Tuning an antibody Fv against a charged face of a cupin domain

How do you bind a surface where acids and bases sit side by side? On this cupin domain-containing protein from Actinomycetes, the site mixes glutamates, an aspartate and arginines with a few uncharged residues, spread across strands and loops. A charge placed to attract one side chain can repel its neighbor, and any polar group that gets buried needs a partner to replace the water it loses.

Target sequence: MIGGHERVLRQTVMALTEGSTLGEHGHGGEATLLVWSGRIRLVAGADTWEGRNGDLLAVPATSHTVEALEDSAFLLTVAMA

Starting Fv: VH: EVQLVESGGGLVQPGGSLRLSCAASEFTFSKRHMSWVRQAPGKGLEWVSVIYVAGSTDYADSVKGRFTISRDNSKNTLYLQMNSLRAEDTGVYYCARRRKRRLDYWGQGTLVTVSS VL: DIQMTQSPSSLSASVGDRVTITCQASQDIRNFLNWYQQKPGKAPKLLIFDASNLHTGVPSRFSASGSGTDFTFTISSLQPEDIATYYCHQTDNEPWTFGQGTRLEIK

Backbone model:
Amino acid sequence: MIGGHERVLRQTVMALTEGSTLGEHGHGGEATLLVWSGRIRLVAGADTWEGRNGDLLAVPATSHTVEALEDSAFLLTVAMA
Amino acid sequence: EVQLVESGGGLVQPGGSLRLSCAASEFTFSKRHMSWVRQAPGKGLEWVSVIYVAGSTDYADSVKGRFTISRDNSKNTLYLQMNSLRAEDTGVYYCARRRKRRLDYWGQGTLVTVSS
Amino acid sequence: DIQMTQSPSSLSASVGDRVTITCQASQDIRNFLNWYQQKPGKAPKLLIFDASNLHTGVPSRFSASGSGTDFTFTISSLQPEDIATYYCHQTDNEPWTFGQGTRLEIK
């Protein structure tokens, strides 16, 4: 993980198998999700965004879910406020 | 062996509604994406809709707004609610299990006839 | 939408013949192409996935190859039970689309 307590930027590599989900309670800052491989859908309430290899998605500050439509890997980057 | 059994097909007038069911067994239904595919008489196969494991959905443009795919994981059952039916919706409707980039198992199909 | 064109639309062959069916995509679909068999009055069955891989339980007389836009499906020695319509199916981009089908009959 890039970043740390004294830094404003944190990065995490995630992997989800097809059909798995990852839920996040808001992150308090700005975040992006870069899809390395596969296909994911980001869901926040009624809003959805879809990404596949190479796509960069803006992640909402509110509660959201990442759905793996295929086996997927992605980089989550959070800029702490 | 994976089993998918469709039901609910029949004869209906244009503008009518019909609900199809697909009973699934011999696999963990809740862990698989599921699709409907249809075939008009004497014609080829056309994808209709998919429901993903987490519950989100996609539809072919030809049915969007009129058809609703759903699932009940406690009953291992996939549904297709078809409203505002048109003659061009006539065909055999198959449910199919989606795994990775393939439809690896299909039901026997149920016939829907939309005729005045 | 990606269009899939099969050739021929129908053919007749004798038991024991080598049968070849082709499928052409309207754009590069890499190797994301599947082949299905549909016997009369029955649902389609998956035979081959990702251009060349046999699905579980499929006899070795079935094979396929190709990449990009041009794909080939072969039955090395035709058997009576192979009477069916065969479909190619691209899964590179949604919506996943099928070829129009090739009807195979025994002479």

All structures and binding changes here come from computation, and none is an experimental observation. Binder residues are marked HC (heavy chain) or LC (light chain) and numbered sequentially along each chain. Each trial is compared with the parent sequence, meaning the best design up to that point.

Trial 1 is HC A54V, in CDR-H2, where the alanine rests against target Glu67. The change is expected to hurt badly. No reliable binding mode emerges for the variant, so the reason is an inference: valine branches right next to the backbone, and there may be little room for that here.

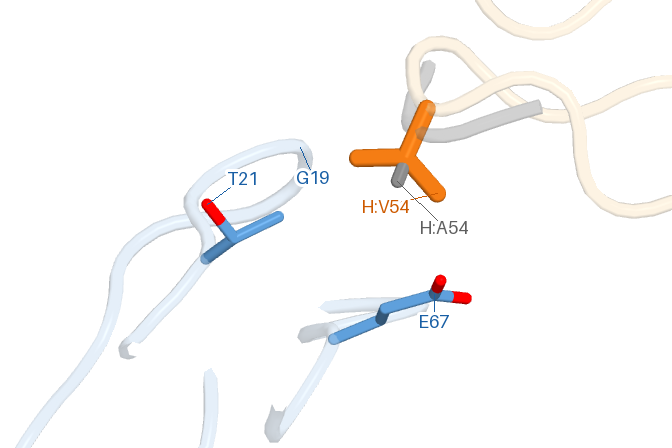
HC A54V with target Gly19, Thr21 and Glu67, showing the old side chain in gray, the new one in orange and the target in blue. Each close-up shows one of several predicted models, with close polar atoms joined by dashes; some don't hold up in repeat predictions, and the text doesn't count them.

Trial 2 is LC D92Y, in CDR-L3, where the aspartate only grazes target Arg52. Predicted binding stays about level. The backbone of LC Tyr92 hydrogen bonds to Arg52, as does neighboring LC Asn93, while HC Tyr52 loses its hydrogen bond to target Arg39. The gains and the loss may cancel.

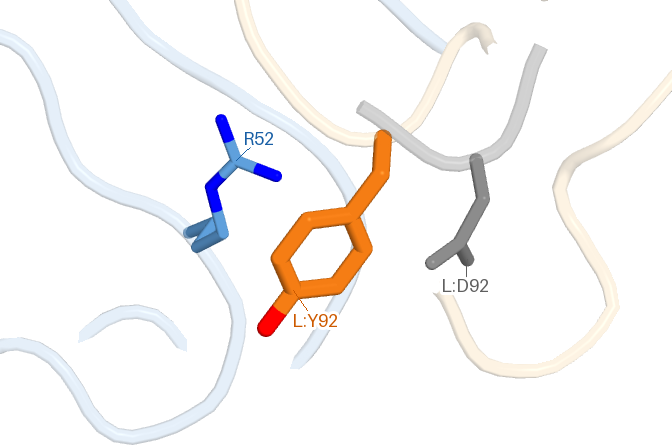
LC D92Y with target Arg52.

Trial 3 tries LC D92S at the same lightly touching position. This is expected to make no real difference. Serine also forms the backbone hydrogen bond to target Arg52, so that bond needs no ring and seems to be worth little by itself.

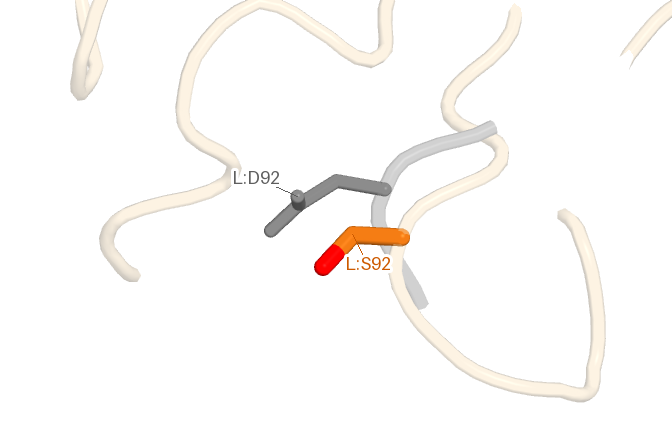
LC D92S, with no target residue near enough to be drawn.

Trial 4 is HC H33K, in CDR-H1. The histidine lies against target Glu18 and hydrogen bonds to the backbone of target Leu69. Lysine is expected to hurt a great deal, and the complex can no longer be modelled with confidence. A positive charge near a glutamate looks attractive, but a flexible, charged chain probably cannot fill the space the way a flat ring does.

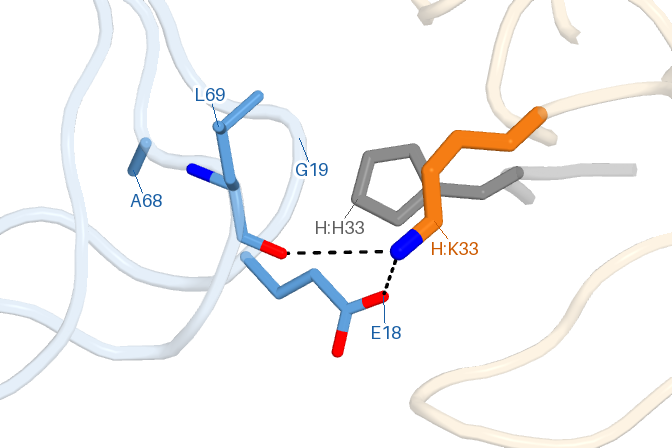
HC H33K with target Glu18, Gly19, Ala68 and Leu69.

Trial 5 combines HC A54T with LC D92Y/E94Q. HC Ala54 contacts target Glu67, LC Asp92 brushes target Arg52, and LC Glu94 lies against target Arg39 in a salt bridge. Together the changes are expected to hurt, and the binding geometry is uncertain. Threonine branches like valine, and glutamine gives up the salt bridge. Either could be responsible, but this trial cannot separate them.

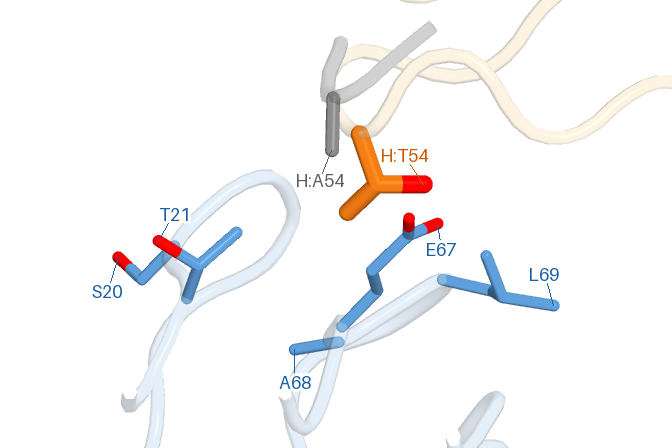
HC A54T, laid onto the parent's pose, with target Ser20, Thr21, Glu67, Ala68 and Leu69.

Trial 6 is HC R101Y, in CDR-H3. The arginine forms a salt bridge with target Glu70 but also sits near the like charge of target Arg52. Tyrosine is expected to hurt severely, with no dependable placement of the Fv. The salt bridge likely matters more than relief from the repulsion.

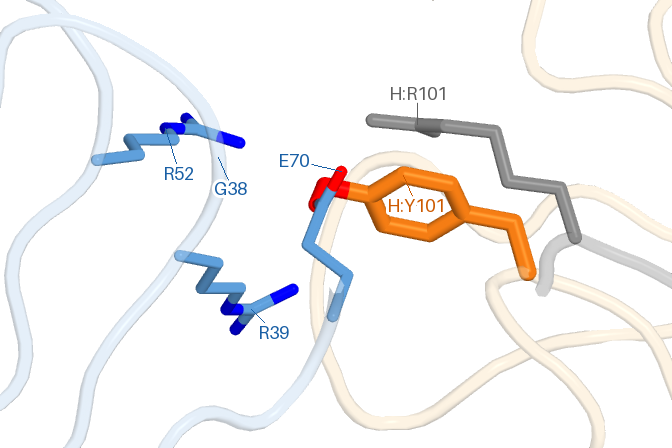
HC R101Y with target Gly38, Arg39, Arg52 and Glu70.

Trial 7 is HC Y52K, in CDR-H2, replacing a tyrosine that hydrogen bonds to target Arg39 and leans on target Leu69. This is expected to hurt heavily, and the variant has no trustworthy bound structure. Lysine presumably covers the leucine poorly while bringing a positive charge toward the target's arginines.

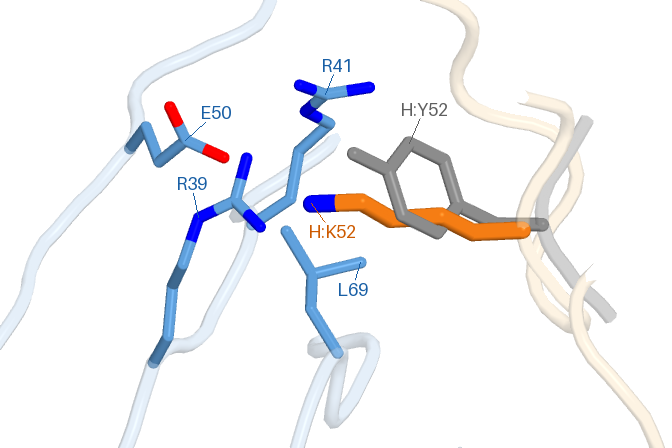
HC Y52K, laid onto the parent's pose, with target Arg39, Arg41, Glu50 and Leu69.

Trial 8 is HC K100R, in CDR-H3. The lysine pairs with target Asp71, and its backbone hydrogen bonds to target Glu18. The expected effect is negligible. Arginine keeps both interactions, and LC Asn93 picks up a hydrogen bond to target Arg52. Either basic side chain appears to serve here.

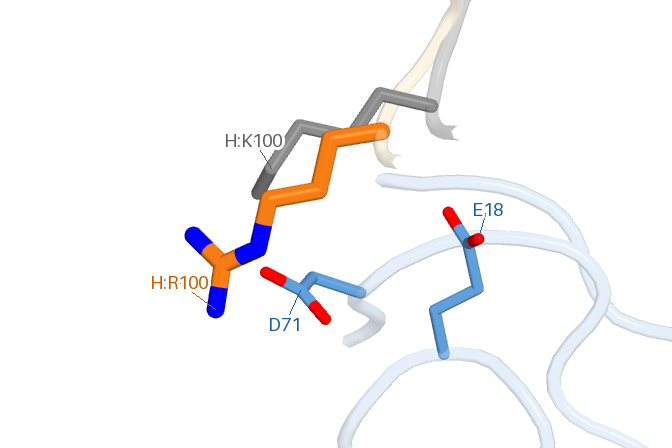
HC K100R with target Glu18 and Asp71.

Trial 9 is HC D58Y/R98E/R99Y. In CDR-H2, Asp58 forms a salt bridge with target Arg41 while lying near target Glu50. In CDR-H3, Arg98 is close to target Arg39, and Arg99 hardly reaches target Glu18. The set is expected to hurt sharply and yields no credible complex. Reversing the charge at HC position 98 might ease a repulsion, but the variant also drops the Arg41 salt bridge and adds bulky rings, so no single change can be blamed.

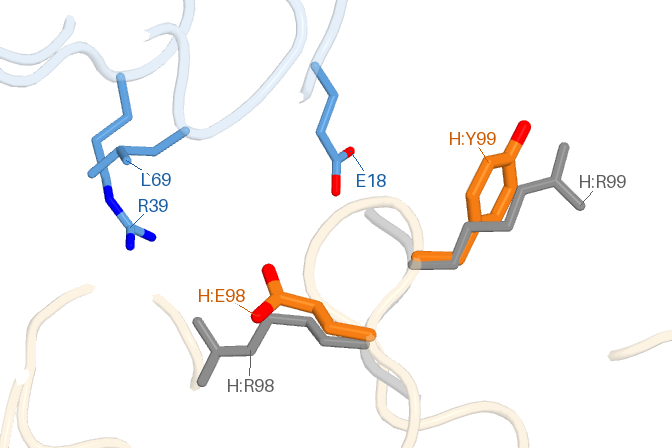
HC R98E/R99Y with target Glu18, Arg39 and Leu69.

Trial 10 is HC H33F, again replacing the histidine that touches target Glu18 and bonds to the Leu69 backbone. It is expected to help greatly, and the variant becomes the parent sequence. Phenylalanine gives up the hydrogen bond and lies across target Glu18, Gly19 and Leu69. Glycine has no side chain, so it plausibly offers a flat landing for a nonpolar ring beside the leucine.

CDR-H2 adjusts too. The backbones of HC Val53 and Ala54 now hydrogen bond to target Glu67, and HC Asp58 is no longer close to target Glu50. Meanwhile, the hydrogen bonds from HC Tyr52 to target Arg39 and from HC Ser56 to Glu67 disappear. The gain may come from both the ring and this reseating.

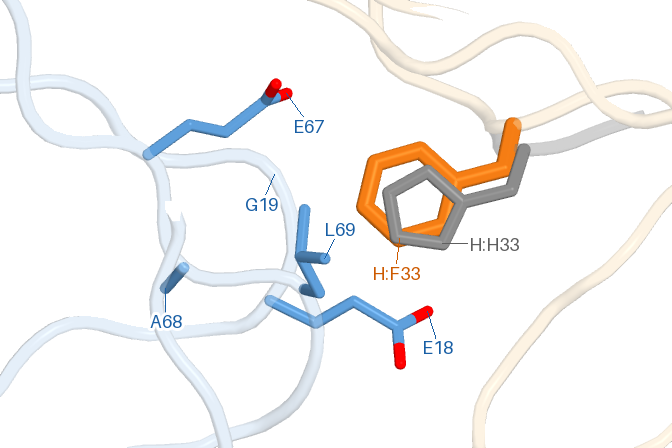
HC H33F with target Glu18, Gly19, Glu67, Ala68 and Leu69.

Trial 11 is HC F33E, which removes that ring from target Glu18, Gly19 and Leu69. Glutamate is expected to hurt badly, leaving no well-defined binding mode. It probably sacrifices the nonpolar contact and puts an acid beside Glu18. Both signs of charge have now fared poorly here.

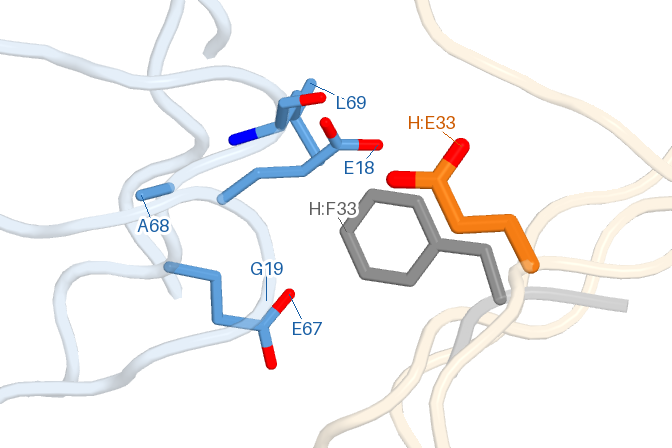
HC F33E with target Glu18, Gly19, Glu67, Ala68 and Leu69.

Trial 12 is HC Y52F, at a tyrosine that now simply rests on target Leu69. Binding is expected to be essentially unchanged, and the parent sequence stays. Phenylalanine keeps the leucine contact, though HC Asp58 loses a salt bridge it makes with target Arg39 in the parent. Taken with the lysine result, this suggests that the ring matters and the hydroxyl is dispensable.

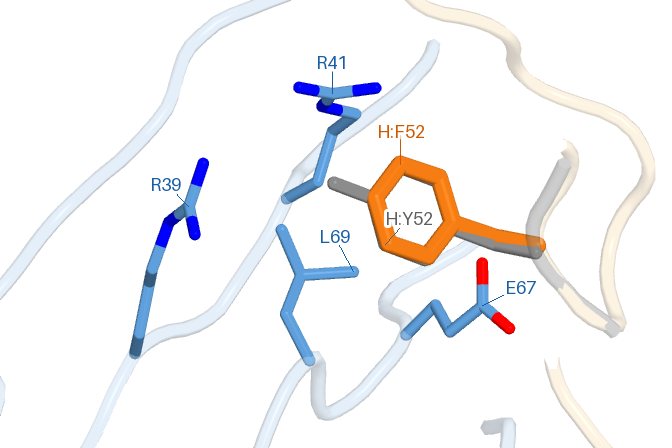
HC Y52F with target Arg39, Arg41, Glu67 and Leu69.

Trial 13 is HC F33Y, adding a hydroxyl to the ring that covers target Glu18, Gly19 and Leu69. That small addition is expected to hurt a great deal, and the Fv cannot be placed reliably. The hydroxyl may not fit, or may be buried without a partner. A swap that is harmless at one aromatic position need not be harmless at another.

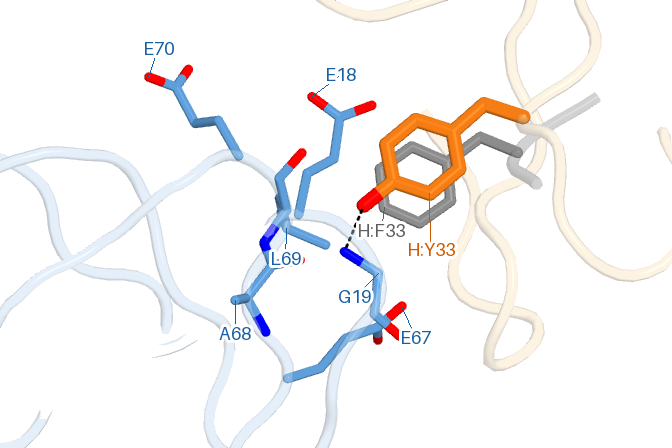
HC F33Y with target Glu18, Gly19, Glu67, Ala68, Leu69 and Glu70.

Trial 14 returns to LC D92Y, now alongside HC Phe33, with the aspartate still only grazing target Arg52. Here it is expected to help, and it is carried forward. The backbone hydrogen bond to Arg52 appears again. HC Tyr52 adds contact with target Arg41, while HC Arg101 settles against target Glu70 and is no longer close to Arg52. On the cost side, HC Asp58 loses its bridge to target Arg39 and is near target Glu50 again. Since the same change was neutral earlier, its value seems to depend on how the heavy chain is seated.

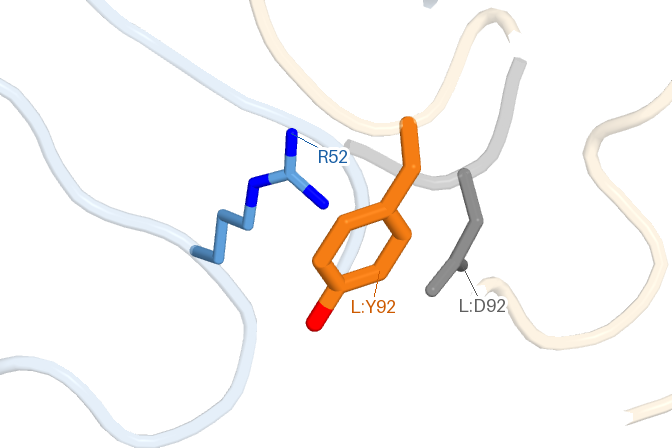
LC D92Y with target Arg52.

Trial 15 combines HC Y52F with LC R30K/F32H. HC Tyr52 lies against target Arg41 and Leu69. In CDR-L1, Arg30 has no lasting target contact, and Phe32 just brushes target Arg52. The combination is expected to help and becomes the parent sequence. HC Phe52 keeps the same partners, LC Lys30 still has no steady contact, and LC His32 lightly touches target Arg52 and Glu70. These small differences do not explain the gain, and no one change can take the credit.

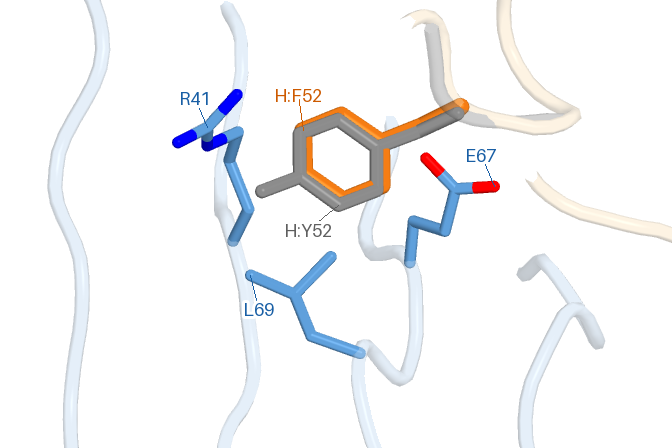
HC Y52F with target Arg41, Glu67 and Leu69.

The best design overall carries HC H33F/Y52F and LC R30K/F32H/D92Y. It is predicted to bind far better than the starting Fv, with a confidently modelled interface.

Final Fv: VH: EVQLVESGGGLVQPGGSLRLSCAASEFTFSKRFMSWVRQAPGKGLEWVSVIFVAGSTDYADSVKGRFTISRDNSKNTLYLQMNSLRAEDTGVYYCARRRKRRLDYWGQGTLVTVSS VL: DIQMTQSPSSLSASVGDRVTITCQASQDIKNHLNWYQQKPGKAPKLLIFDASNLHTGVPSRFSASGSGTDFTFTISSLQPEDIATYYCHQTYNEPWTFGQGTRLEIK

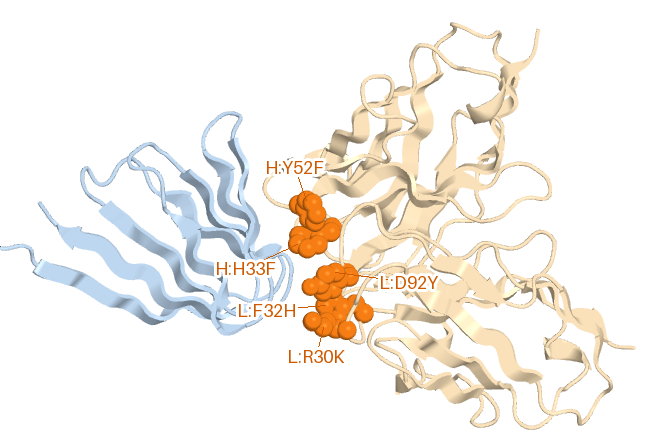
The whole final complex, with the target in pale blue, the binder in pale orange and the side chains that differ from the start as orange spheres.

For this target, the predictions favor nonpolar rings around Gly19 and Leu69, bordered by matched charges. HC position 33 does best with phenylalanine, and HC position 52 takes phenylalanine or tyrosine against target Leu69 and Arg41. HC position 54 is best left as alanine, with its backbone and that of HC Val53 bonding to target Glu67.

Around that center, the predictions favor keeping HC Arg101 opposite target Glu70. The final model also pairs HC Asp58 with target Arg41 and LC Glu94 with target Arg39, though neither was changed alone. HC position 100 accepts lysine or arginine, and once HC Phe33 is present, tyrosine at LC position 92 is favored against target Arg52. The changes to avoid are lysine, glutamate or tyrosine at HC position 33, lysine at HC position 52, branched side chains at HC position 54, and giving up a salt bridge just to escape a nearby like charge.